Nanobody replacements against Sedentaria oxaloacetate tautomerase

The target was oxaloacetate tautomerase from Sedentaria: MAANLRDFHKFGRKIVGVGFNYKSLMKEMGVKASSVPRIYLKAPSSYVTQEGKVKIPNWSPQSIWYEVELGVIIGENLKKASPERALEGIGGYCTALDFTCKDTLLAAREQGLSWAMSKSFDTACAVGDFIPKENFPDPTDVNLWLTLNGISKQKGHSSDMTWSAPQLVSIISQYLTLEPGDLILSGTPSGMGIISPGDEIRAGIEGVDEVRFQVE

The starting nanobody, numbered sequentially along its chain, was: QVQLVETGGGLVQAGGSLRLSCAASGNKIRVLPMGWYRQAPGKQRELVAAINRALEPSYADSVQGRFTISRDNAKNAVYLQMNSLTPEDTAVYFCNAIIVDEDDPEFPQEYWGQGTQVTVSS

Predicted starting complex, target first:
Amino acid sequence: MAANLRDFHKFGRKIVGVGFNYKSLMKEMGVKASSVPRIYLKAPSSYVTQEGKVKIPNWSPQSIWYEVELGVIIGENLKKASPERALEGIGGYCTALDFTCKDTLLAAREQGLSWAMSKSFDTACAVGDFIPKENFPDPTDVNLWLTLNGISKQKGHSSDMTWSAPQLVSIISQYLTLEPGDLILSGTPSGMGIISPGDEIRAGIEGVDEVRFQVE
Amino acid sequence: QVQLVETGGGLVQAGGSLRLSCAASGNKIRVLPMGWYRQAPGKQRELVAAINRALEPSYADSVQGRFTISRDNAKNAVYLQMNSLTPEDTAVYFCNAIIVDEDDPEFPQEYWGQGTQVTVSS
């Protein structure tokens, strides 16, 4: 049952992201494959919907990077779920933008500190509408795209993921209980880059959804 | 140590052509997308053209069909052929690249050249 999941960004208790989940991105950058996903959290207070704007923090004006991602919205409690159970427990999907402050991320790495501030600043997680899984195509067979000021910057196909959506959900559920309204950010394809004040970002899932955000 | 070095700017009459070049140098670098931005007096810097490592180009609408971007991955170089120039193309043109250190590839950084002036007279 997916009722009320359209408000996932108002009541969801966690946002779980994964780094380097696209094989072509890893090859392009020279990043070595990992046997386990690189998991991080974003605070739910970082949500912004299309009625708002993406706001560049004044403490990091030139280091905010965009990443288009397939958002996976959890529909049922999942704990230690198999991939099959995880698939059943997914409520739906959304287009998401995972904004990251690279300056503070690098500084935190050098000091052995948490990356929370780099991932969780206000408006760092921009989301489109909830799409019930019944209205969504095969999540392993979709094309993600992003334009910055009308210029194509990212394009990627979800089959390029090392871990598919149900695999990610299954793996994450081994470590923490996933709950209705939780968001999994399933990774980004090649082409990430920096946003500036005044930019317009458009992104989406081809043939399914499009989001638009203005940057301040 | 990473440096982007631009060449090819100058003064040209409207309708003319220029070719910009930029090469990235540094120890153990892997250059990801490369591109060109421009900034006219009193305006914000804007993306003109970019090309990824797979040689797939992208262009701003204002230059589509007139400008051609290309790159040489072996030389870490990017080129911008600018044809049918108009006074509206007058700007400082900046080379831009996202580059990783091969010893720290999870941490890409953005680099800029010093800029080269392009002036198109009527």

All structures and binding outcomes here were computed, and none was measured.

1. The first step changed the binder's CDR3 proline 105 to histidine. The proline had rested against target Gly30 and Val31. Predicted affinity fell sharply, and the variant could not be placed reliably on the target. Proline's compact, rigid ring may have shaped the loop to fit this surface.

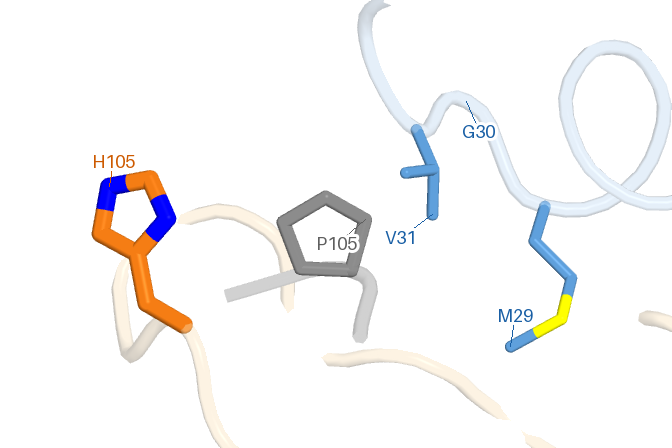
Proline 105 to histidine, overlaid on the earlier pose near target Met29, Gly30 and Val31, with the old side chain gray, the new one orange and target residues blue. In every panel, a dashed line is a polar contact in that particular model; some don't hold up in repeat predictions, and the text doesn't count them.

2. Two replacements came together: serine 58 to glycine in CDR2 and glutamine 109 to methionine in CDR3. The serine had hydrogen-bonded to the backbone of target Ser152, while the glutamine had grazed target Leu106. The predicted effect was positive, and both entered the working design. Gly58 only brushed target Ile151, as Met109 did target Trp65, and binder Val100 took over from binder Leu32 against target Met29. The serine's hydrogen bond was apparently dispensable, but neither replacement could be credited alone.

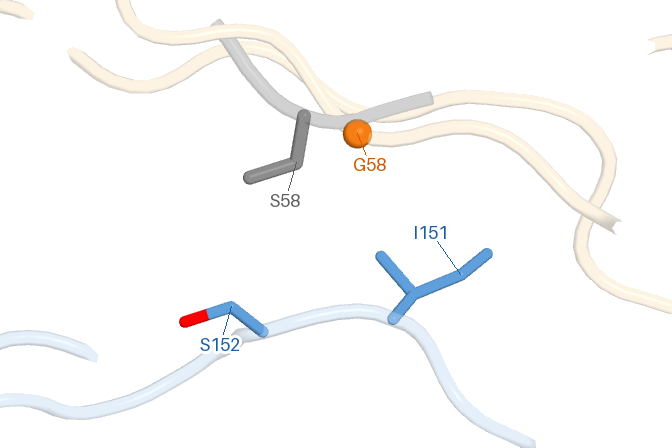
Serine 58 to glycine beside target Ile151 and Ser152.

3. Next, proline 105 to leucine was paired with phenylalanine 107 to alanine. The proline had lain against target Gly30 and Val31, and the phenylalanine against Leu105, Leu106 and Arg109 on a target helix. The predicted effect was strongly negative, leaving no dependable binding arrangement. Lost loop rigidity, lost hydrophobic cover over the helix, or both could have been responsible.

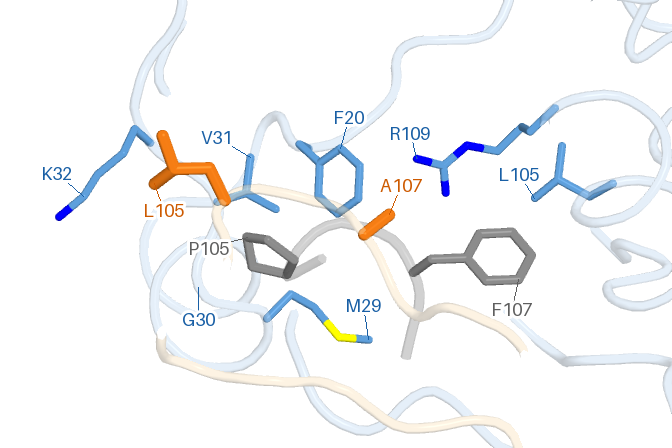
Proline 105 to leucine and phenylalanine 107 to alanine, near target Gly30, Val31, Leu105 and Arg109.

4. In CDR2, tyrosine 59 to glutamate altered a residue that had only brushed target Ile151. Predicted affinity rose, and Glu59 was carried forward. It made the same marginal contact as the tyrosine, so the contacts did not explain the gain.

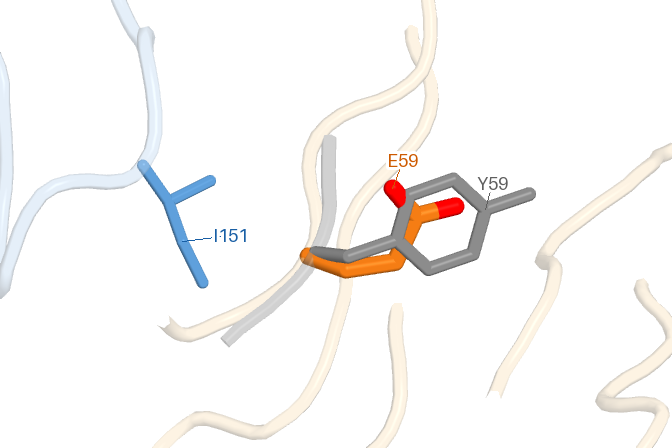
Tyrosine 59 to glutamate beside target Ile151.

5. Alanine 50 to tryptophan changed a CDR2 residue in light contact with target Ile151 and Lys153. A large fall in predicted affinity followed. Trp50 hydrogen-bonded to the backbone of target Ser152 and pressed against that residue and Lys153, while binder Phe107 traded target Lys102 for Trp115. Despite the added contacts, accommodating the bulky ring may have disturbed the wider fit.

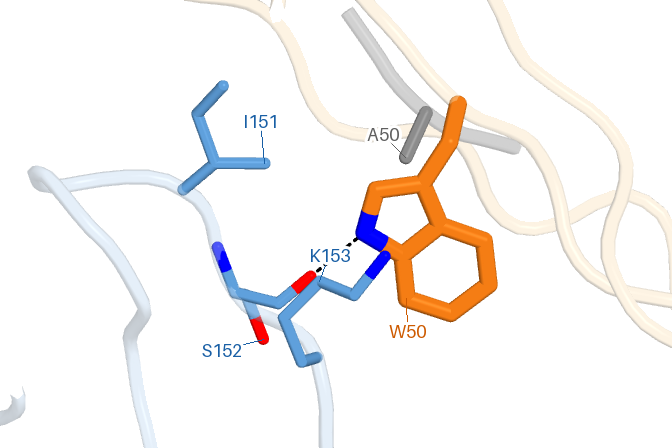
Alanine 50 to tryptophan alongside target Ile151, Ser152 and Lys153.

6. This step combined isoleucine 98 to tryptophan with glutamate 110 to isoleucine, both in CDR3. Ile98 had leaned on target Trp65, while Glu110 had hydrogen-bonded to target Ser63 and Trp65 and lain against Ser63 and Ile194. Predicted affinity fell steeply, and no convincing complex emerged. An isoleucine side chain cannot make those hydrogen bonds, and the new tryptophan may have crowded target Trp65, though the effects were not separated.

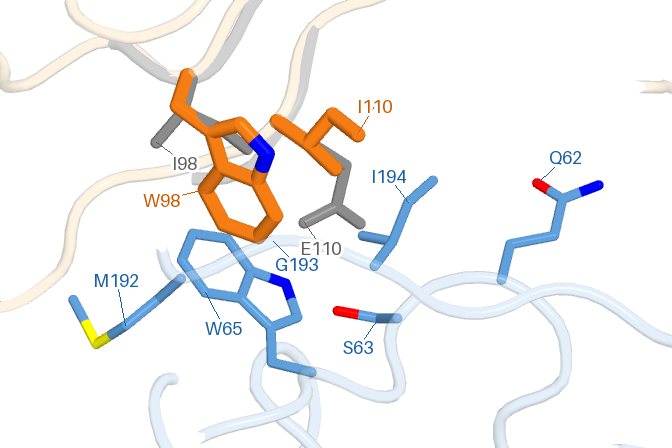
Isoleucine 98 to tryptophan and glutamate 110 to isoleucine, overlaid on the earlier pose near target Ser63, Trp65 and Ile194.

7. Proline 57 to threonine in CDR2 came with glutamate 102 to proline in CDR3. Neither original residue had touched the target consistently. The predicted effect was large and negative. The new residues also lacked steady contacts, so the interface offered no direct explanation. Because proline restricts the backbone, removing one or adding one might have reshaped a loop.

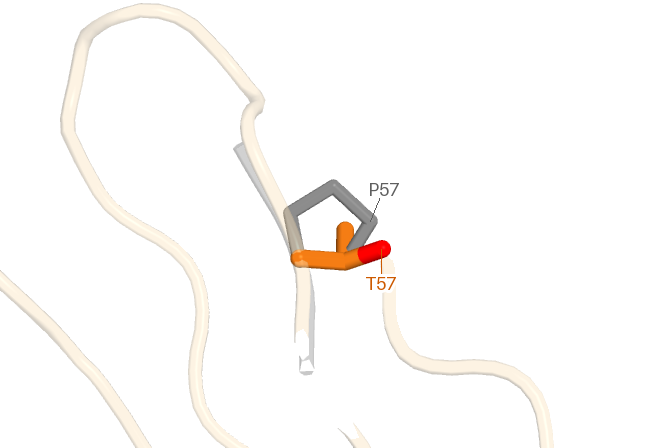
Proline 57 to threonine, with no target residue near enough to be drawn.

8. Two CDR3 acids were replaced, aspartate 104 to asparagine and glutamate 110 to arginine. Asp104 had formed a salt bridge with target Arg109, and Glu110 had hydrogen-bonded to target Ser63 and Trp65. Predicted affinity fell far below that of the working design, and the binder's placement became uncertain. Asparagine lacks the charge for a salt bridge, and arginine donates hydrogen bonds where glutamate accepts them, so either change could have contributed.

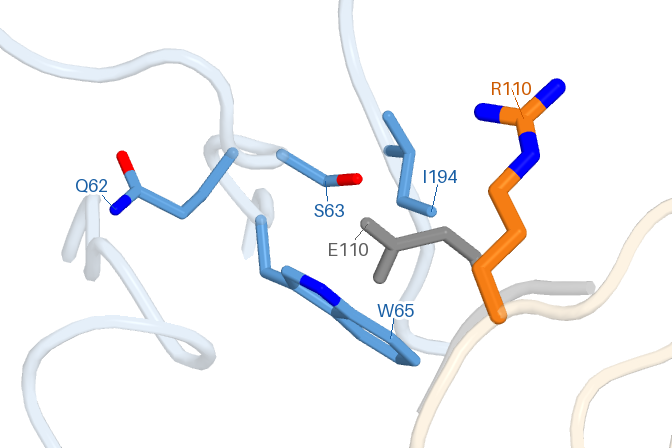
Glutamate 110 to arginine near target Gln62, Ser63, Trp65 and Ile194.

9. Glutamate 106 to aspartate shortened a CDR3 residue that had sat against target Phe20 and Val31 and formed a salt bridge with Arg38. Predicted affinity was essentially unchanged, and the working design kept Glu106. Aspartate preserved the same contacts, suggesting that this site accommodated an acid of either length.

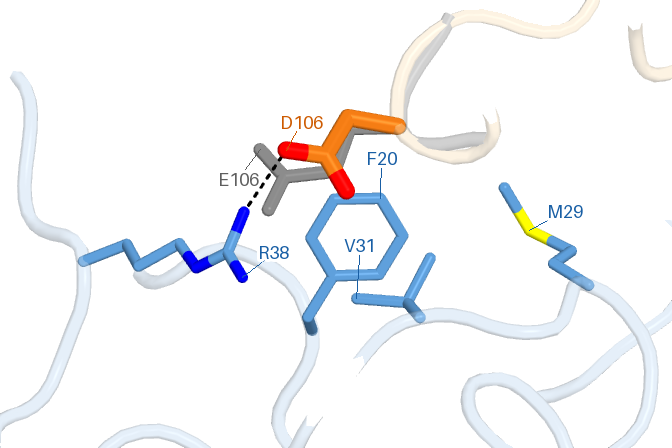
Glutamate 106 to aspartate among target Phe20, Val31 and Arg38.

10. Alanine 50 to valine revisited the CDR2 position that grazed target Ile151 and Lys153. The predicted effect was negative. Valine touched those residues just as lightly, although binder Leu32 gained contact with target Met29 and binder Arg53 with target Glu28. Together with the larger loss for tryptophan, this suggested a preference for a small side chain.

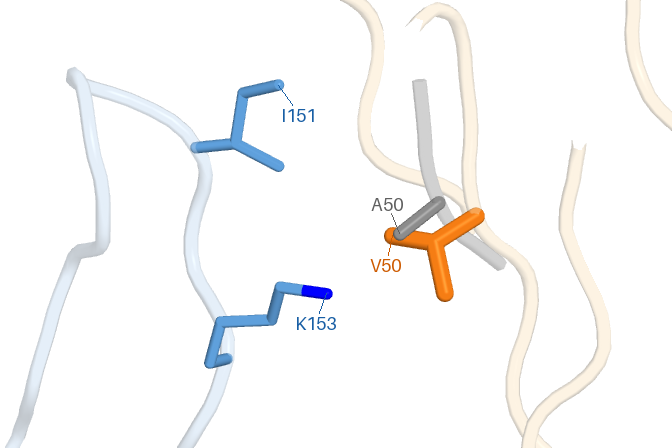
Alanine 50 to valine beside target Ile151 and Lys153.

11. Glutamate 106 to phenylalanine was tried with methionine 109 to valine. Glu106 had paired with target Arg38 and touched Phe20 and Val31, while Met109 by now rested on target Lys102. Predicted affinity fell heavily, with no trustworthy placement of the binder. Losing the salt bridge was a plausible cause, but the shorter, branched valine may also have mattered.

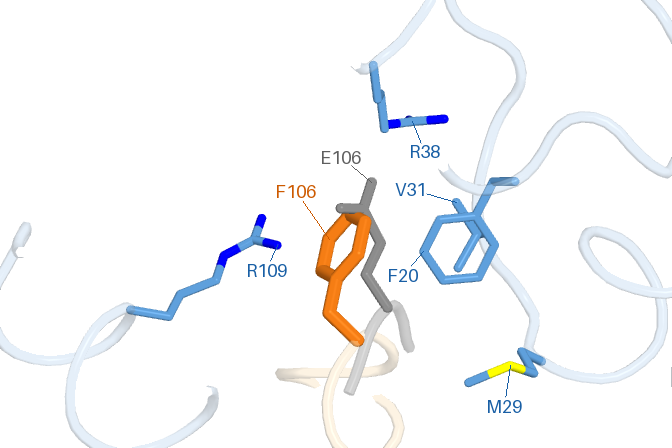
Glutamate 106 to phenylalanine near target Phe20, Val31 and Arg38.

12. Isoleucine 98 to tyrosine accompanied phenylalanine 107 to glycine. The isoleucine had contacted target Trp65, and the phenylalanine had covered target Lys102, Leu105, Leu106 and Arg109. The pair had a strongly negative predicted effect and gave no reliable complex. Glycine removed the ring that covered the helix, and tyrosine may have been too large beside target Trp65. Their separate shares remained unknown.

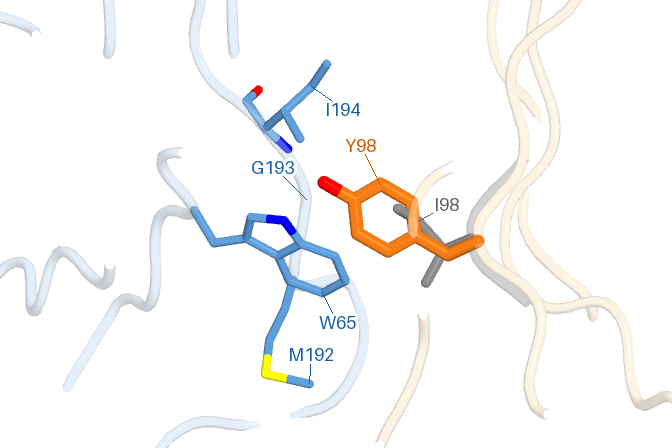
Isoleucine 98 to tyrosine, overlaid on the earlier pose near target Trp65, Met192, Gly193 and Ile194.

13. Methionine 109 to glutamate changed the CDR3 side chain lying against target Lys102. Predicted affinity fell. The glutamate settled against target Leu106 without forming a salt bridge to the lysine, and binder Phe107 exchanged target Lys102 for Trp115. A charged group beside leucine was probably a poorer match than methionine's flexible, nonpolar chain.

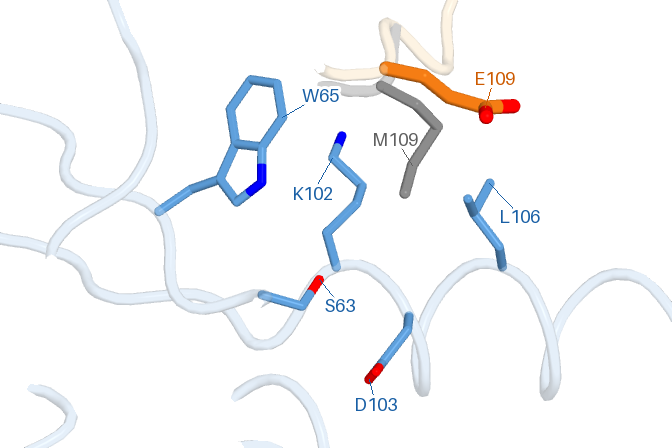
Methionine 109 to glutamate near target Lys102, Asp103 and Leu106.

14. Aspartate 104 to tryptophan replaced the binder's salt-bridge partner for target Arg109. The predicted effect was sharply negative, and the binding arrangement could not be established. Both variants lacking this acid had fared badly, consistent with a need for the charge pair, although tryptophan's bulk could have added to the loss.

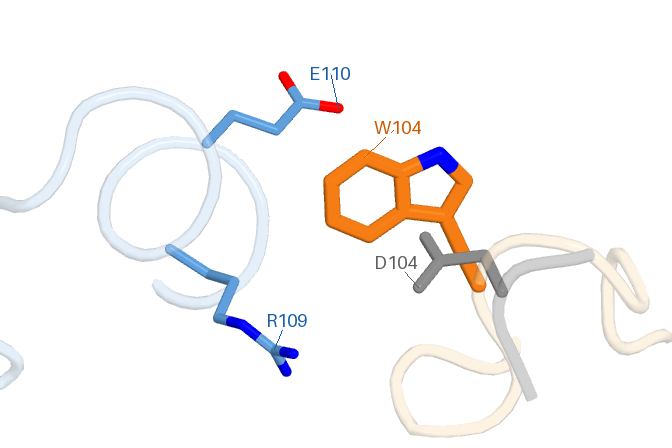
Aspartate 104 to tryptophan beside target Arg109 and target Glu110.

15. In CDR1, proline 33 to aspartate changed a residue that had skimmed target Met192. Predicted affinity rose, and Asp33 joined the working design. It formed a salt bridge with target Lys153, while binder Arg53 regained contact with target Glu28. Turning a marginal contact into a complementary charge pair probably accounted for the rise.

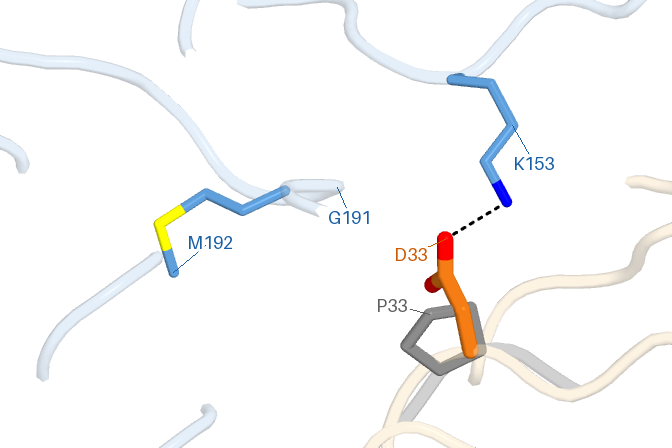
Proline 33 to aspartate near target Lys153, Gly191 and Met192.

16. Also in CDR1, arginine 30 to serine replaced a side chain that had lain against target Met29. Predicted affinity fell a long way, and the variant found no dependable position on the target. Arginine's long hydrocarbon stem may have supplied nonpolar contact with the methionine that serine was too short to provide.

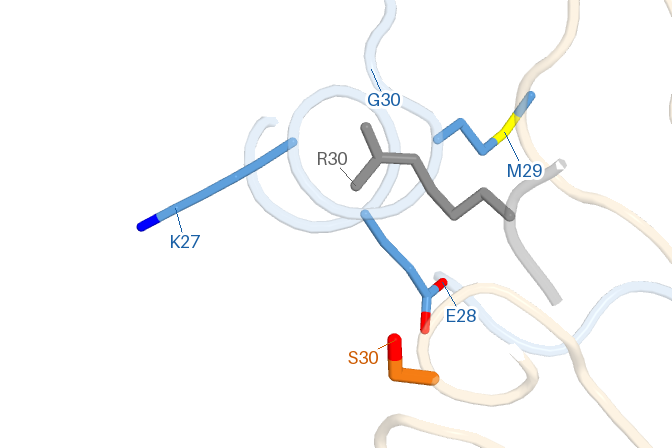
Arginine 30 to serine, overlaid on the earlier pose near target Lys27, Glu28, Met29 and Gly30.

17. Glutamate 110 to tyrosine altered the CDR3 residue that had hydrogen-bonded to target Ser63 and Trp65 and touched Ile194. This had a negative predicted effect. The tyrosine rested against target Trp65 and Ile194 without those hydrogen bonds. Binder Pro108 also lost its backbone hydrogen bond to target Lys102, and binder Met109 lost contact with target Lys102 and Asp103. The glutamate's polar contacts had probably helped seat this stretch of the loop.

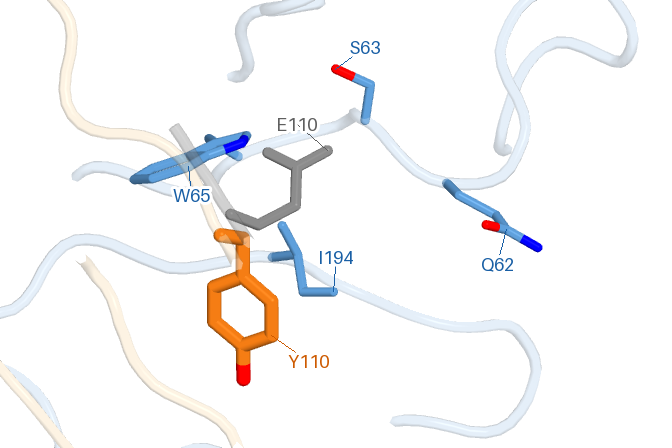
Glutamate 110 to tyrosine near target Gln62, Ser63, Trp65 and Ile194.

The best design overall was the working design from step 15, with predicted affinity far above the start and a confidently modelled interface. It carried serine 58 to glycine, glutamine 109 to methionine, tyrosine 59 to glutamate and proline 33 to aspartate.

Its sequence was: QVQLVETGGGLVQAGGSLRLSCAASGNKIRVLDMGWYRQAPGKQRELVAAINRALEPGEADSVQGRFTISRDNAKNAVYLQMNSLTPEDTAVYFCNAIIVDEDDPEFPMEYWGQGTQVTVSS

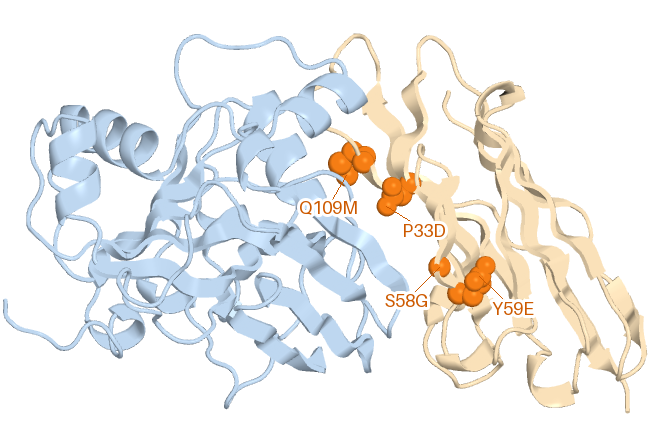
The whole final complex, with the target pale blue, the binder pale orange and side chains that differ from the start as orange spheres.

The predictions favored an interface carried mainly by CDR3, with acids facing specific partners. These were binder Asp104 opposite target Arg109, glutamate or aspartate at binder position 106 opposite target Arg38, and binder Glu110 hydrogen-bonded to target Ser63 and Trp65. In CDR1, Asp33 added a charge pair with target Lys153.

Around those acids, the predictions favored close nonpolar packing: binder Pro105 at target Gly30, binder Met109 along the helix bearing target Lys102, and the long binder Arg30 against target Met29. Binder Phe107 on that helix and binder Ile98 on target Trp65 also looked worth keeping, though they were only replaced in pairs. In CDR2, the preference was for a small residue at 50 and, for unclear reasons, glutamate at 59. The changes to avoid, on these predictions, were removing the paired acids, enlarging binder position 50, putting an acid at binder position 109, and assuming that loop residues without target contacts could be changed freely.